# Substitutions in a minibinder against a DUF1564 family protein

The target is a bacterial DUF1564 family protein.

Target sequence: MPSQKRETSYDYVCFSELLYEYDKPKETEKKIKRRLKYYELGDYDQDRVDTIRKLKNDLSEEIQKNSGSKYYLGSKEIYAALNDFDFDLLLKDFQLKYQRISKDDMSSILLIAIYTYYLR

Starting binder sequence: QLERVRELYRPLVRFIRRTPARGENPLRYLGAEMADYLLEFLQIGRKSSDPAVRAAVAQYFQALRREVRAHQ

A model of the two together, with the target as the first chain:
Amino acid sequence: MPSQKRETSYDYVCFSELLYEYDKPKETEKKIKRRLKYYELGDYDQDRVDTIRKLKNDLSEEIQKNSGSKYYLGSKEIYAALNDFDFDLLLKDFQLKYQRISKDDMSSILLIAIYTYYLR
Amino acid sequence: QLERVRELYRPLVRFIRRTPARGENPLRYLGAEMADYLLEFLQIGRKSSDPAVRAAVAQYFQALRREVRAHQ
Repeated sequence: MPSQKRETSYDYVCFSELLYEYDKPKETEKKIKRRLKYYELGDYDQDRVDTIRKLKNDLSEEIQKNSGSKYYLGSKEIYAALNDFDFDLLLKDFQLKYQRISKDDMSSILLIAIYTYYLR
Repeated sequence: QLERVRELYRPLVRFIRRTPARGENPLRYLGAEMADYLLEFLQIGRKSSDPAVRAAVAQYFQALRREVRAHQ
């Protein structure tokens, strides 16, 4: 059981559900509400969720540029690797753009986004 | 620490292998619960003070990507 990550945040809960939203926004909304209630993180805030959706789309667009991204450092392994992207620069720039999101949350979001959207 | 890495890897690889091969990235269907496993796995690889643990995560990461490619 992944007990360590049960200590979670509002913004990460939103991101982790929105990541798999696809064409099911009402189902995703219900899942976010359930998890916010379960972890006692507060009421569903549409503006906050919309901000995280914008972040998700922003990261998807940037990371899928692959070698076209200014954050791309080059391929060093047989398969896609996290170190192919400049994590520290991504974190710095995206924290500045999305200042309400904590550094810890942005770090978690970036790790998942690189793995998910880096399709090399 | 290495045992935890294996415990996180096993459900991820099992999920990838059981997802139908449709020419799509199987991680699209992962879901938030499995994303939590993936997050913890990746965090260990970035934050552990033990080089052997970081190397093991890097090796398992490559193995996961190989499985994803094999499903496309």

All structures and binding outcomes here are computed predictions, with no experimental measurement behind them.

## Variant 1

The starting binder is the first reference. Its Arg66, in helix 3, rests against target Tyr79. Is the p.Arg66Trp variant predicted to bind more tightly?

Prediction: No, binding is essentially unchanged. Trp66 finds no lasting partner, and binder Leu30 and Asp36 lose their target contacts, suggesting that these are dispensable here.

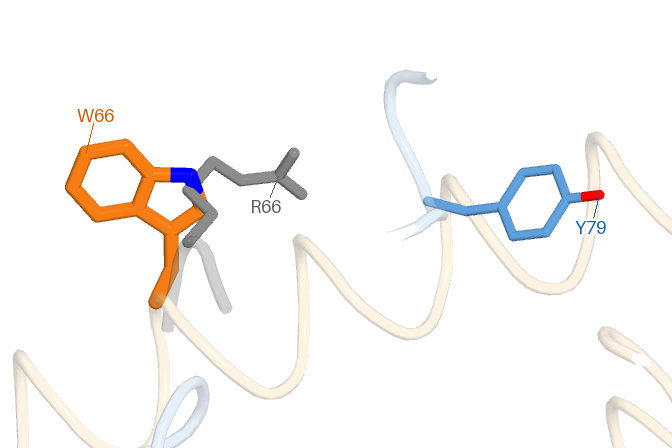
The p.Arg66Trp substitution near target Tyr79, with the old side chain gray, the new one orange and the target blue. Throughout, dashed lines are the polar contacts of just the one model drawn; a bond that most other predictions lack is treated as absent in the text.

## Variant 2

Binder Gly31, in a loop, grazes target Tyr20. Which better describes the modelled p.Gly31Trp variant: a stronger binder than the reference, or a weaker one?

Prediction: Neither; it binds about equally. Trp31 makes no persistent contact, so its large ring probably adds little to the interface.

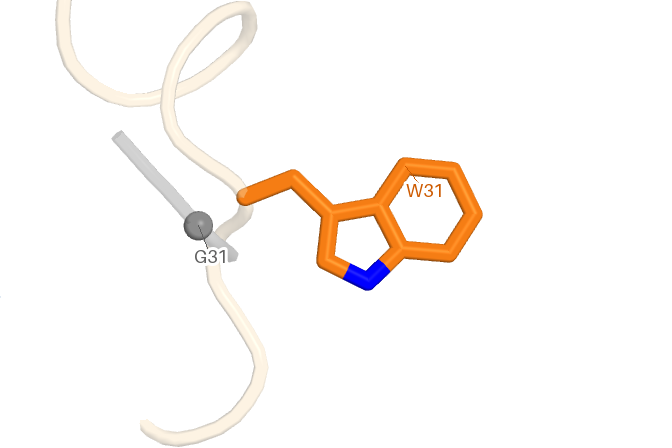
The p.Gly31Trp substitution, with the old binder overlaid on the new pose and no target residue close enough to draw.

## Variant 3

Binder Arg65, in helix 3, touches target Tyr79 and Tyr115 and hydrogen-bonds to the backbone of Tyr115 and Tyr118. What does p.Arg65Lys do to predicted binding?

Prediction: It leaves binding about the same. Lys65 forms a salt bridge with target Glu77, hydrogen-bonds to the Ala80 backbone and touches Tyr79 and Leu119. The new interactions appear to offset those lost.

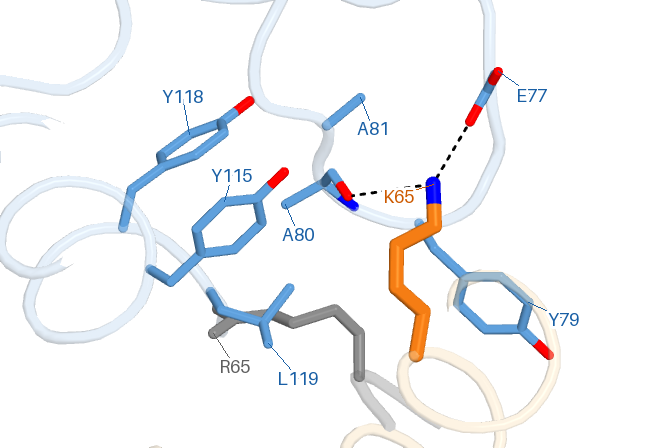
The p.Arg65Lys substitution among target Glu77, Tyr79, Ala80, Tyr115, Tyr118 and Leu119.

## Variant 4

Binder Leu42, in helix 2, nestles against target Leu82, Leu111 and Tyr115. Can p.Leu42Tyr be regarded as beneficial for modelled engagement of the target?

Prediction: No, it is detrimental. The complex cannot be placed reliably, so new contacts are unknown. A rigid ring with a polar hydroxyl may fit this hydrophobic patch less well than leucine.

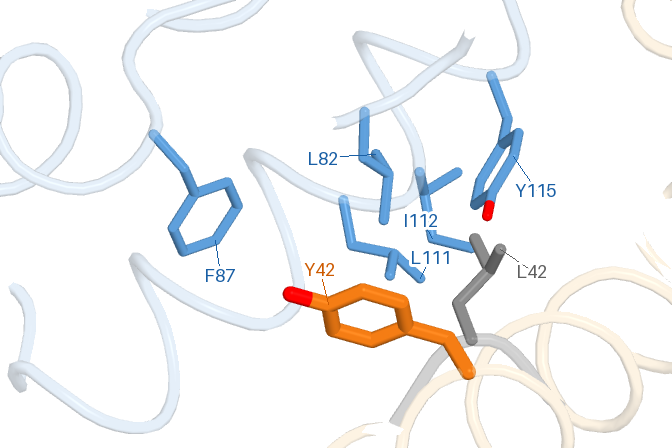
The p.Leu42Tyr substitution with target Leu82, Phe87, Leu111, Ile112 and Tyr115.

## Variant 5

Binder Asp36, in helix 2, hydrogen-bonds to target Tyr12 and forms a salt bridge with target Arg35. Is p.Asp36Arg expected to increase affinity?

Prediction: No; a decrease is expected, and the binding geometry is uncertain. Variant 1 loses the aspartate's contacts without penalty, so the likelier problem is a long, positive side chain beside target Arg35.

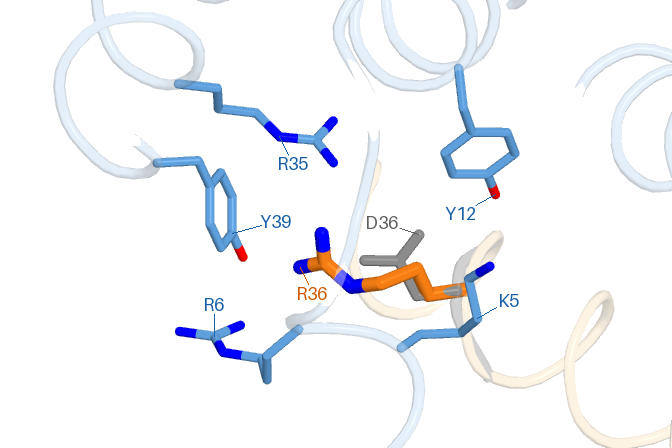
The p.Asp36Arg variant overlaid on the earlier pose, with target Lys5, Arg6, Tyr12 and Arg35.

## Variant 6

In binder helix 2, Ala32 touches target Ser16 and Glu17, while Arg46 meets target Phe87 and pairs with Asp88. Binder Phe61, in helix 3, contacts target Ala81, Leu82 and Tyr115. Claim: p.Ala32Trp+p.Arg46Leu+p.Phe61Tyr is a better predicted binder than the reference. Agree or disagree?

Prediction: Disagree; it binds worse, and no dependable arrangement emerges. Crowding, a lost salt bridge or a buried hydroxyl could contribute, but their effects cannot be separated.

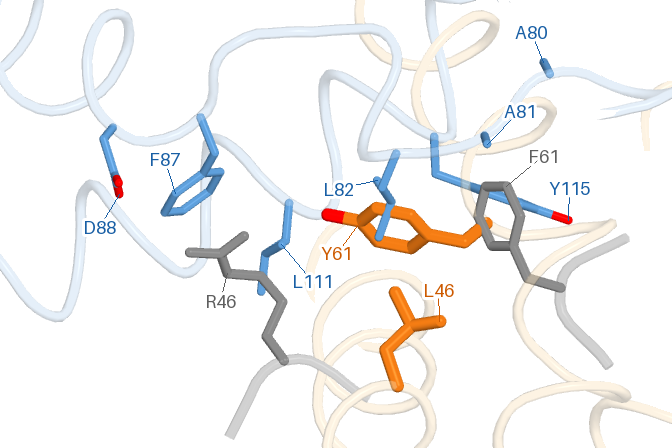
The p.Phe61Tyr and p.Arg46Leu substitutions overlaid on the earlier pose, with target Ala81, Leu82, Phe87, Asp88 and Tyr115.

## Variant 7

Binder Phe61 lies against target Ala81, Leu82 and Tyr115. Is the p.Phe61Trp variant predicted to bind more tightly than the reference?

Prediction: Yes, it binds more tightly and becomes the reference. Trp61 keeps those neighbours and hydrogen-bonds to the backbone of target Ala80. Its indole offers a donor that phenylalanine lacks, which plausibly helps in this pose.

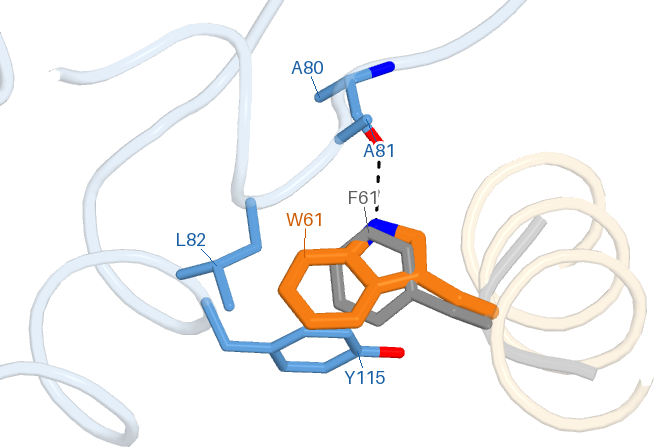
The p.Phe61Trp substitution with target Ala80, Ala81, Leu82 and Tyr115.

## Variant 8

Binder Leu27 reaches from a loop to target Tyr115. Is the p.Leu27Gly variant modelled as a stronger binder than the reference, or a weaker one?

Prediction: A weaker one. Gly27 holds no stable contact, and the binder shifts, bringing its Trp61 and Val68 against target Leu119. Removing the side chain probably costs packing and loosens the loop.

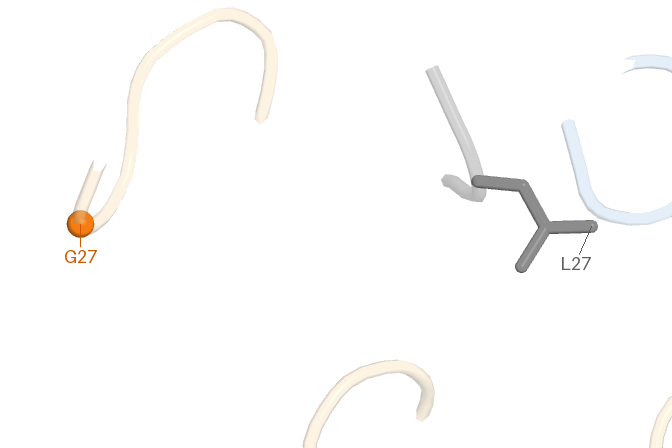
The p.Leu27Gly substitution, with the old binder overlaid on the new pose and no target residue near enough to show.

## Variant 9

Binder loop residue Tyr29 brushes target Tyr20 and Tyr22, binder Ala32 touches target Ser16, and binder Trp61 engages target Ala80, Ala81, Leu82 and Tyr115. What does p.Tyr29Glu+p.Ala32Pro+p.Trp61Tyr do to predicted binding?

Prediction: It impairs binding severely, leaving no trustworthy model of the complex. Proline may disturb helix 2, and tyrosine may not reproduce the indole's hydrogen bond, but no single substitution can be blamed.

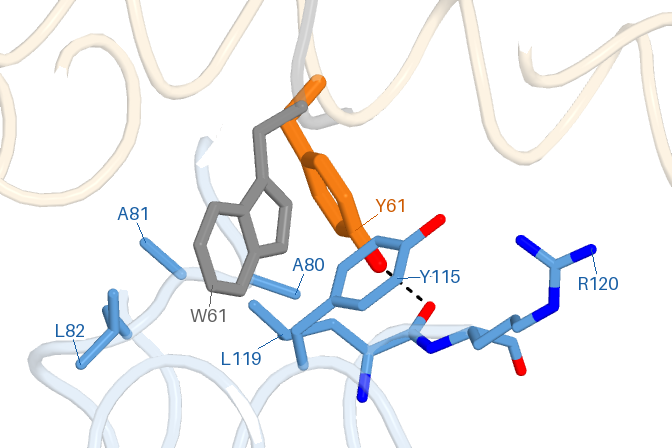
The p.Trp61Tyr substitution with target Ala80, Ala81, Leu82 and Tyr115.

## Variant 10

Binder Leu39, in helix 2, sits among target Tyr12, Ser108, Leu111 and Ile112. Can p.Leu39Phe be regarded as beneficial for predicted engagement?

Prediction: No, it is highly detrimental, and the binder's placement becomes uncertain. The site is probably too snug for a broad, flat ring, even a hydrophobic one.

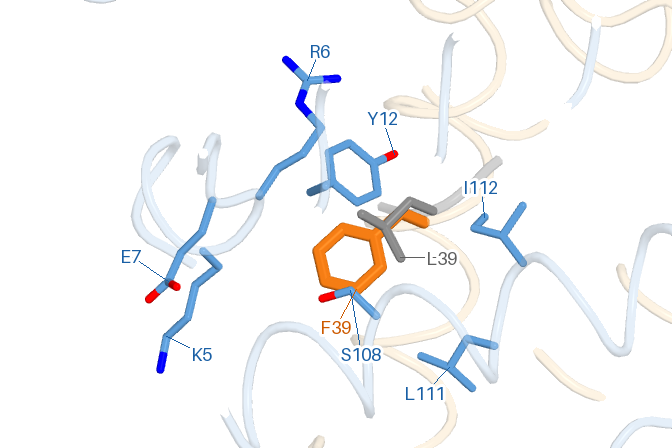
The p.Leu39Phe substitution with target Tyr12, Ser108, Leu111 and Ile112.

## Variant 11

Binder Arg69, late in helix 3, touches target Tyr79. Is p.Arg69Lys expected to increase affinity?

Prediction: Yes, an increase is expected. Lys69 keeps the positive charge and touches the same tyrosine, so the contacts do not explain the gain. The reference now carries Trp61 and Lys69.

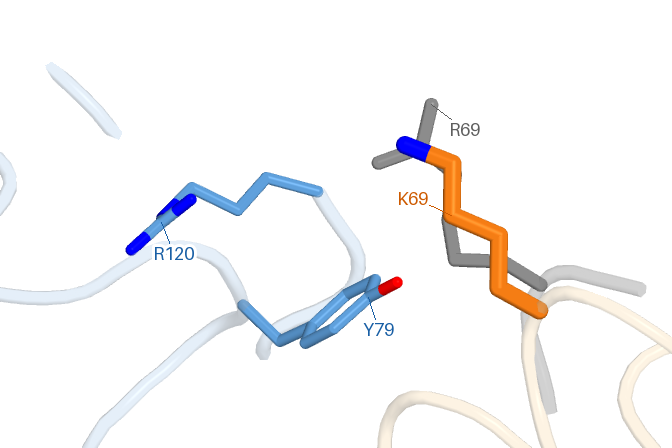
The p.Arg69Lys substitution with target Tyr79 and Arg120.

## Variant 12

Binder Trp61 hydrogen-bonds to the backbone of target Ala80 and touches Ala81, Leu82 and Tyr115. Claim: the p.Trp61Phe variant is a better predicted binder than the reference. Agree or disagree?

Prediction: Disagree; it binds far worse. Phe61 touches target Ala80, Ala81 and Tyr115 but lacks the hydrogen bond and the Leu82 contact. As in variant 7, tryptophan seems the better fit for this pose.

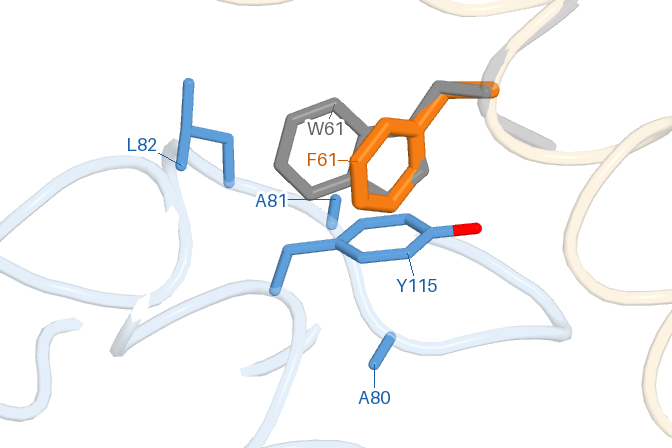
The p.Trp61Phe substitution with target Ala80, Ala81, Leu82 and Tyr115.

## Variant 13

Binder Leu27 contacts target Tyr115, and binder Ala32 target Ser16. Binder loop residue Arg28 leans on target Tyr22 and hydrogen-bonds to it through its own backbone. Is p.Leu27Ala+p.Arg28Gly+p.Ala32Pro predicted to bind more tightly than the reference?

Prediction: No; binding is much weaker. Ala27 reaches target Leu119 and Arg120, but Gly28 and Pro32 only skim the surface. Binder Asn25, Leu30 and Ala35 lose contacts, while Trp61 and Gln72 gain some. A looser hold around target Tyr20 and Tyr22 may be the combined cause.

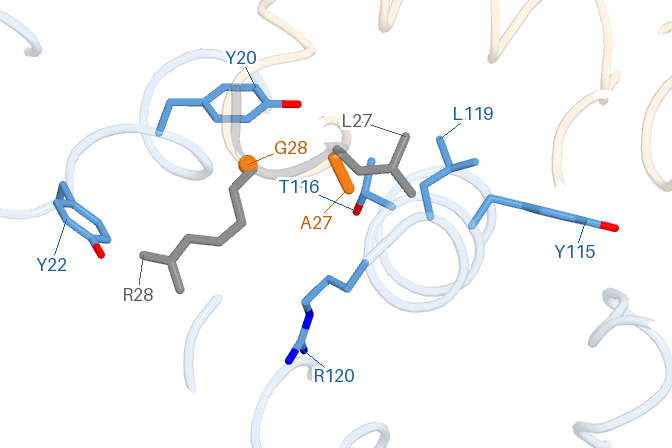
The p.Leu27Ala and p.Arg28Gly substitutions with target Tyr20, Tyr22, Tyr115, Leu119 and Arg120.

## Variant 14

Binder Pro11, in helix 1, and Met34, in helix 2, have no consistent target partners. Binder Trp61 engages target Ala80, Ala81, Leu82 and Tyr115. Which better describes the modelled p.Pro11Ala+p.Met34Phe+p.Trp61Phe variant: stronger than the reference, or weaker?

Prediction: A stronger binder, and the new reference. The pose changes: Phe34 meets target Leu119, and Phe61 contacts target Ala81, Tyr115, Tyr118 and Leu119. Binder Leu27 leaves target Tyr115 for Leu119 and Arg120, and takes over from binder Arg28 the backbone hydrogen bond to target Tyr22. Binder Asn25 loses its contact.

Hydrophobic clustering around target Leu119 may help, and alanine may steady helix 1. Since p.Trp61Phe alone is strongly unfavorable, the gain seems to depend on one or both accompanying substitutions.

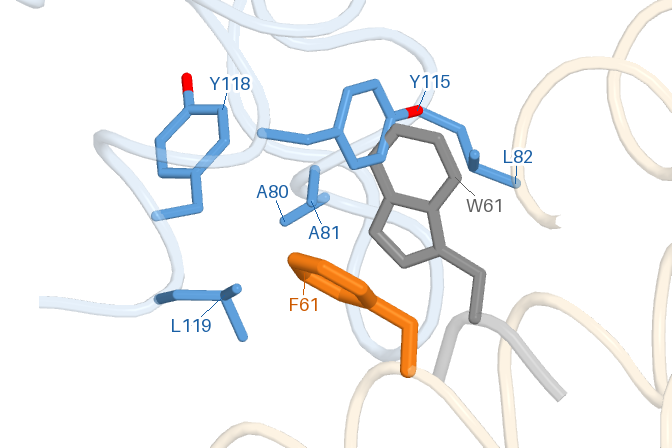
The p.Trp61Phe substitution with target Ala81, Tyr115, Tyr118 and Leu119.

## Variant 15

Binder Val68, in helix 3, makes only glancing contact with target Leu119. What does p.Val68Ile do to predicted binding?

Prediction: It leaves binding essentially unchanged. The larger Ile68 settles against Leu119, while binder Ala58 loses contact with target Tyr79. The two effects may cancel, and the reference keeps valine.

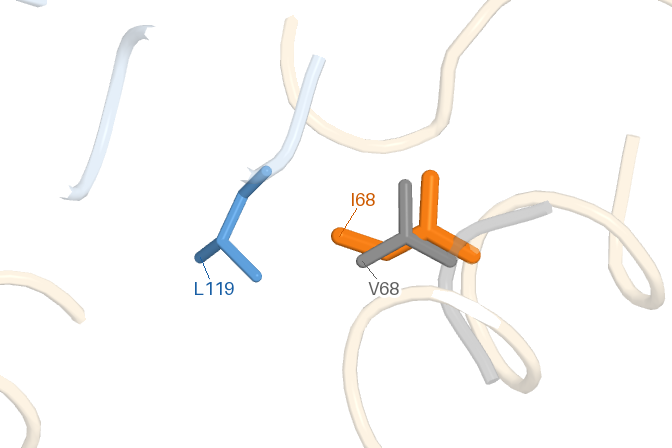
The p.Val68Ile substitution beside target Leu119.

## Variant 16

Binder Leu27 now touches target Leu119 and Arg120, and its backbone hydrogen-bonds to target Tyr22. Can p.Leu27Arg be regarded as beneficial for modelled engagement?

Prediction: No, it is inconsequential. Arg27 retains the hydrogen bond and the Arg120 contact, although it and binder Arg65 no longer touch target Leu119. Arginine's aliphatic stem may supply packing that glycine, tested in the earlier pose, cannot.

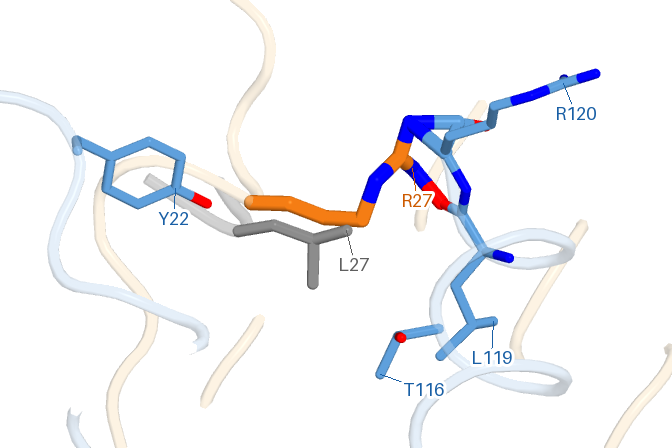
The p.Leu27Arg substitution with target Tyr22, Thr116, Leu119 and Arg120.

## Variant 17

In the reference, binder Leu42 contacts target Leu111 and Tyr115. Is p.Leu42Trp expected to increase affinity?

Prediction: No; a large decrease is expected. Trp42 touches target Leu82 and Tyr115 but loses Leu111, while binder Leu38 gains contacts with target Tyr115 and Leu119. Together with variant 4, this suggests that bulky aromatics fit poorly here, though the contacts alone do not explain so large a drop.

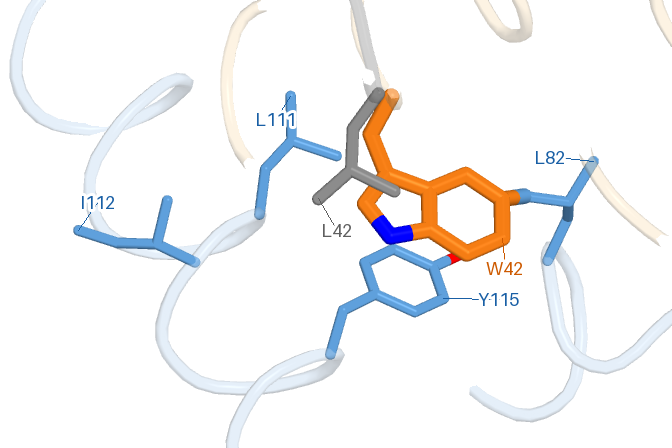
The p.Leu42Trp substitution with target Leu82, Leu111, Ile112 and Tyr115.

## Variant 18

Binder Arg46 now lies along target Phe87 and Leu111. Claim: the p.Arg46Tyr variant is a better predicted binder than the reference. Agree or disagree?

Prediction: Disagree; it is about equal. Tyr46 keeps only the Phe87 contact, and binder Leu39 loses target Ile112. Arginine forms no salt bridge in this pose, so a ring may serve about as well.

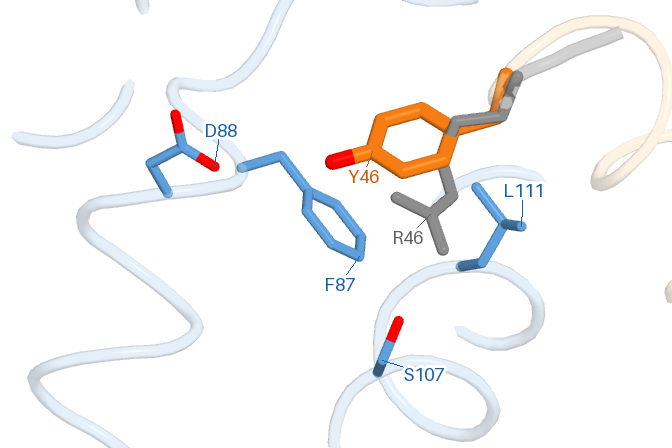
The p.Arg46Tyr substitution with target Phe87, Asp88, Ser107 and Leu111.

## What the target wants from a binder

The best design overall is variant 14, predicted to bind far better than the start, with a confidently modelled interface. It differs from the start by p.Pro11Ala+p.Met34Phe+p.Arg69Lys.

Final binder sequence: QLERVRELYRALVRFIRRTPARGENPLRYLGAEFADYLLEFLQIGRKSSDPAVRAAVAQYFQALRREVKAHQ

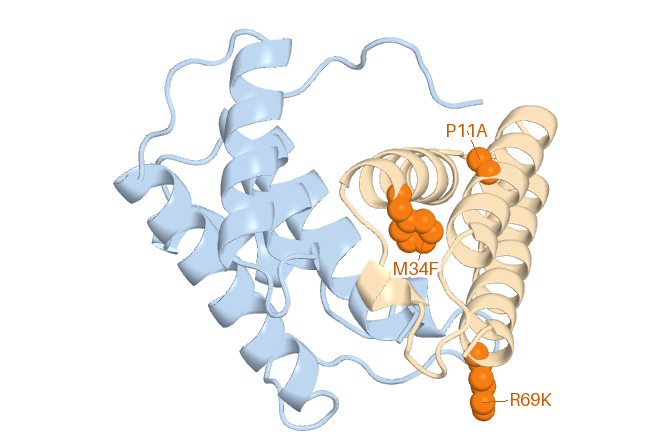
The final complex, with the target pale blue, the binder pale orange and side chains that differ from the start as orange spheres.

The predictions favor leucines at binder positions 39 and 42, facing the hydrophobic patch of target Leu111, Ile112 and Tyr115. Binder position 61 suits an aromatic ring beside target Tyr115: tryptophan in the earlier pose, or phenylalanine when accompanied by Ala11 and Phe34. In that final arrangement, binder Leu27, Phe34, Phe61 and Leu64 gather around target Leu119.

Around this core, the predictions favor a substantial side chain at binder position 27, a loop backbone that hydrogen-bonds to target Tyr22, aspartate over arginine at position 36 opposite target Arg35, and lysine over arginine at position 69. Binder positions 31, 46, 65, 66 and 68 tolerate the single substitutions tried, without gain.

The predictions disfavor aromatic bulk at binder positions 39 and 42, positive charge at 36 and glycine at 27. Proline or tryptophan at 32 and tyrosine at 61 also warrant caution, although they appear only in unfavorable combinations and are never tested alone.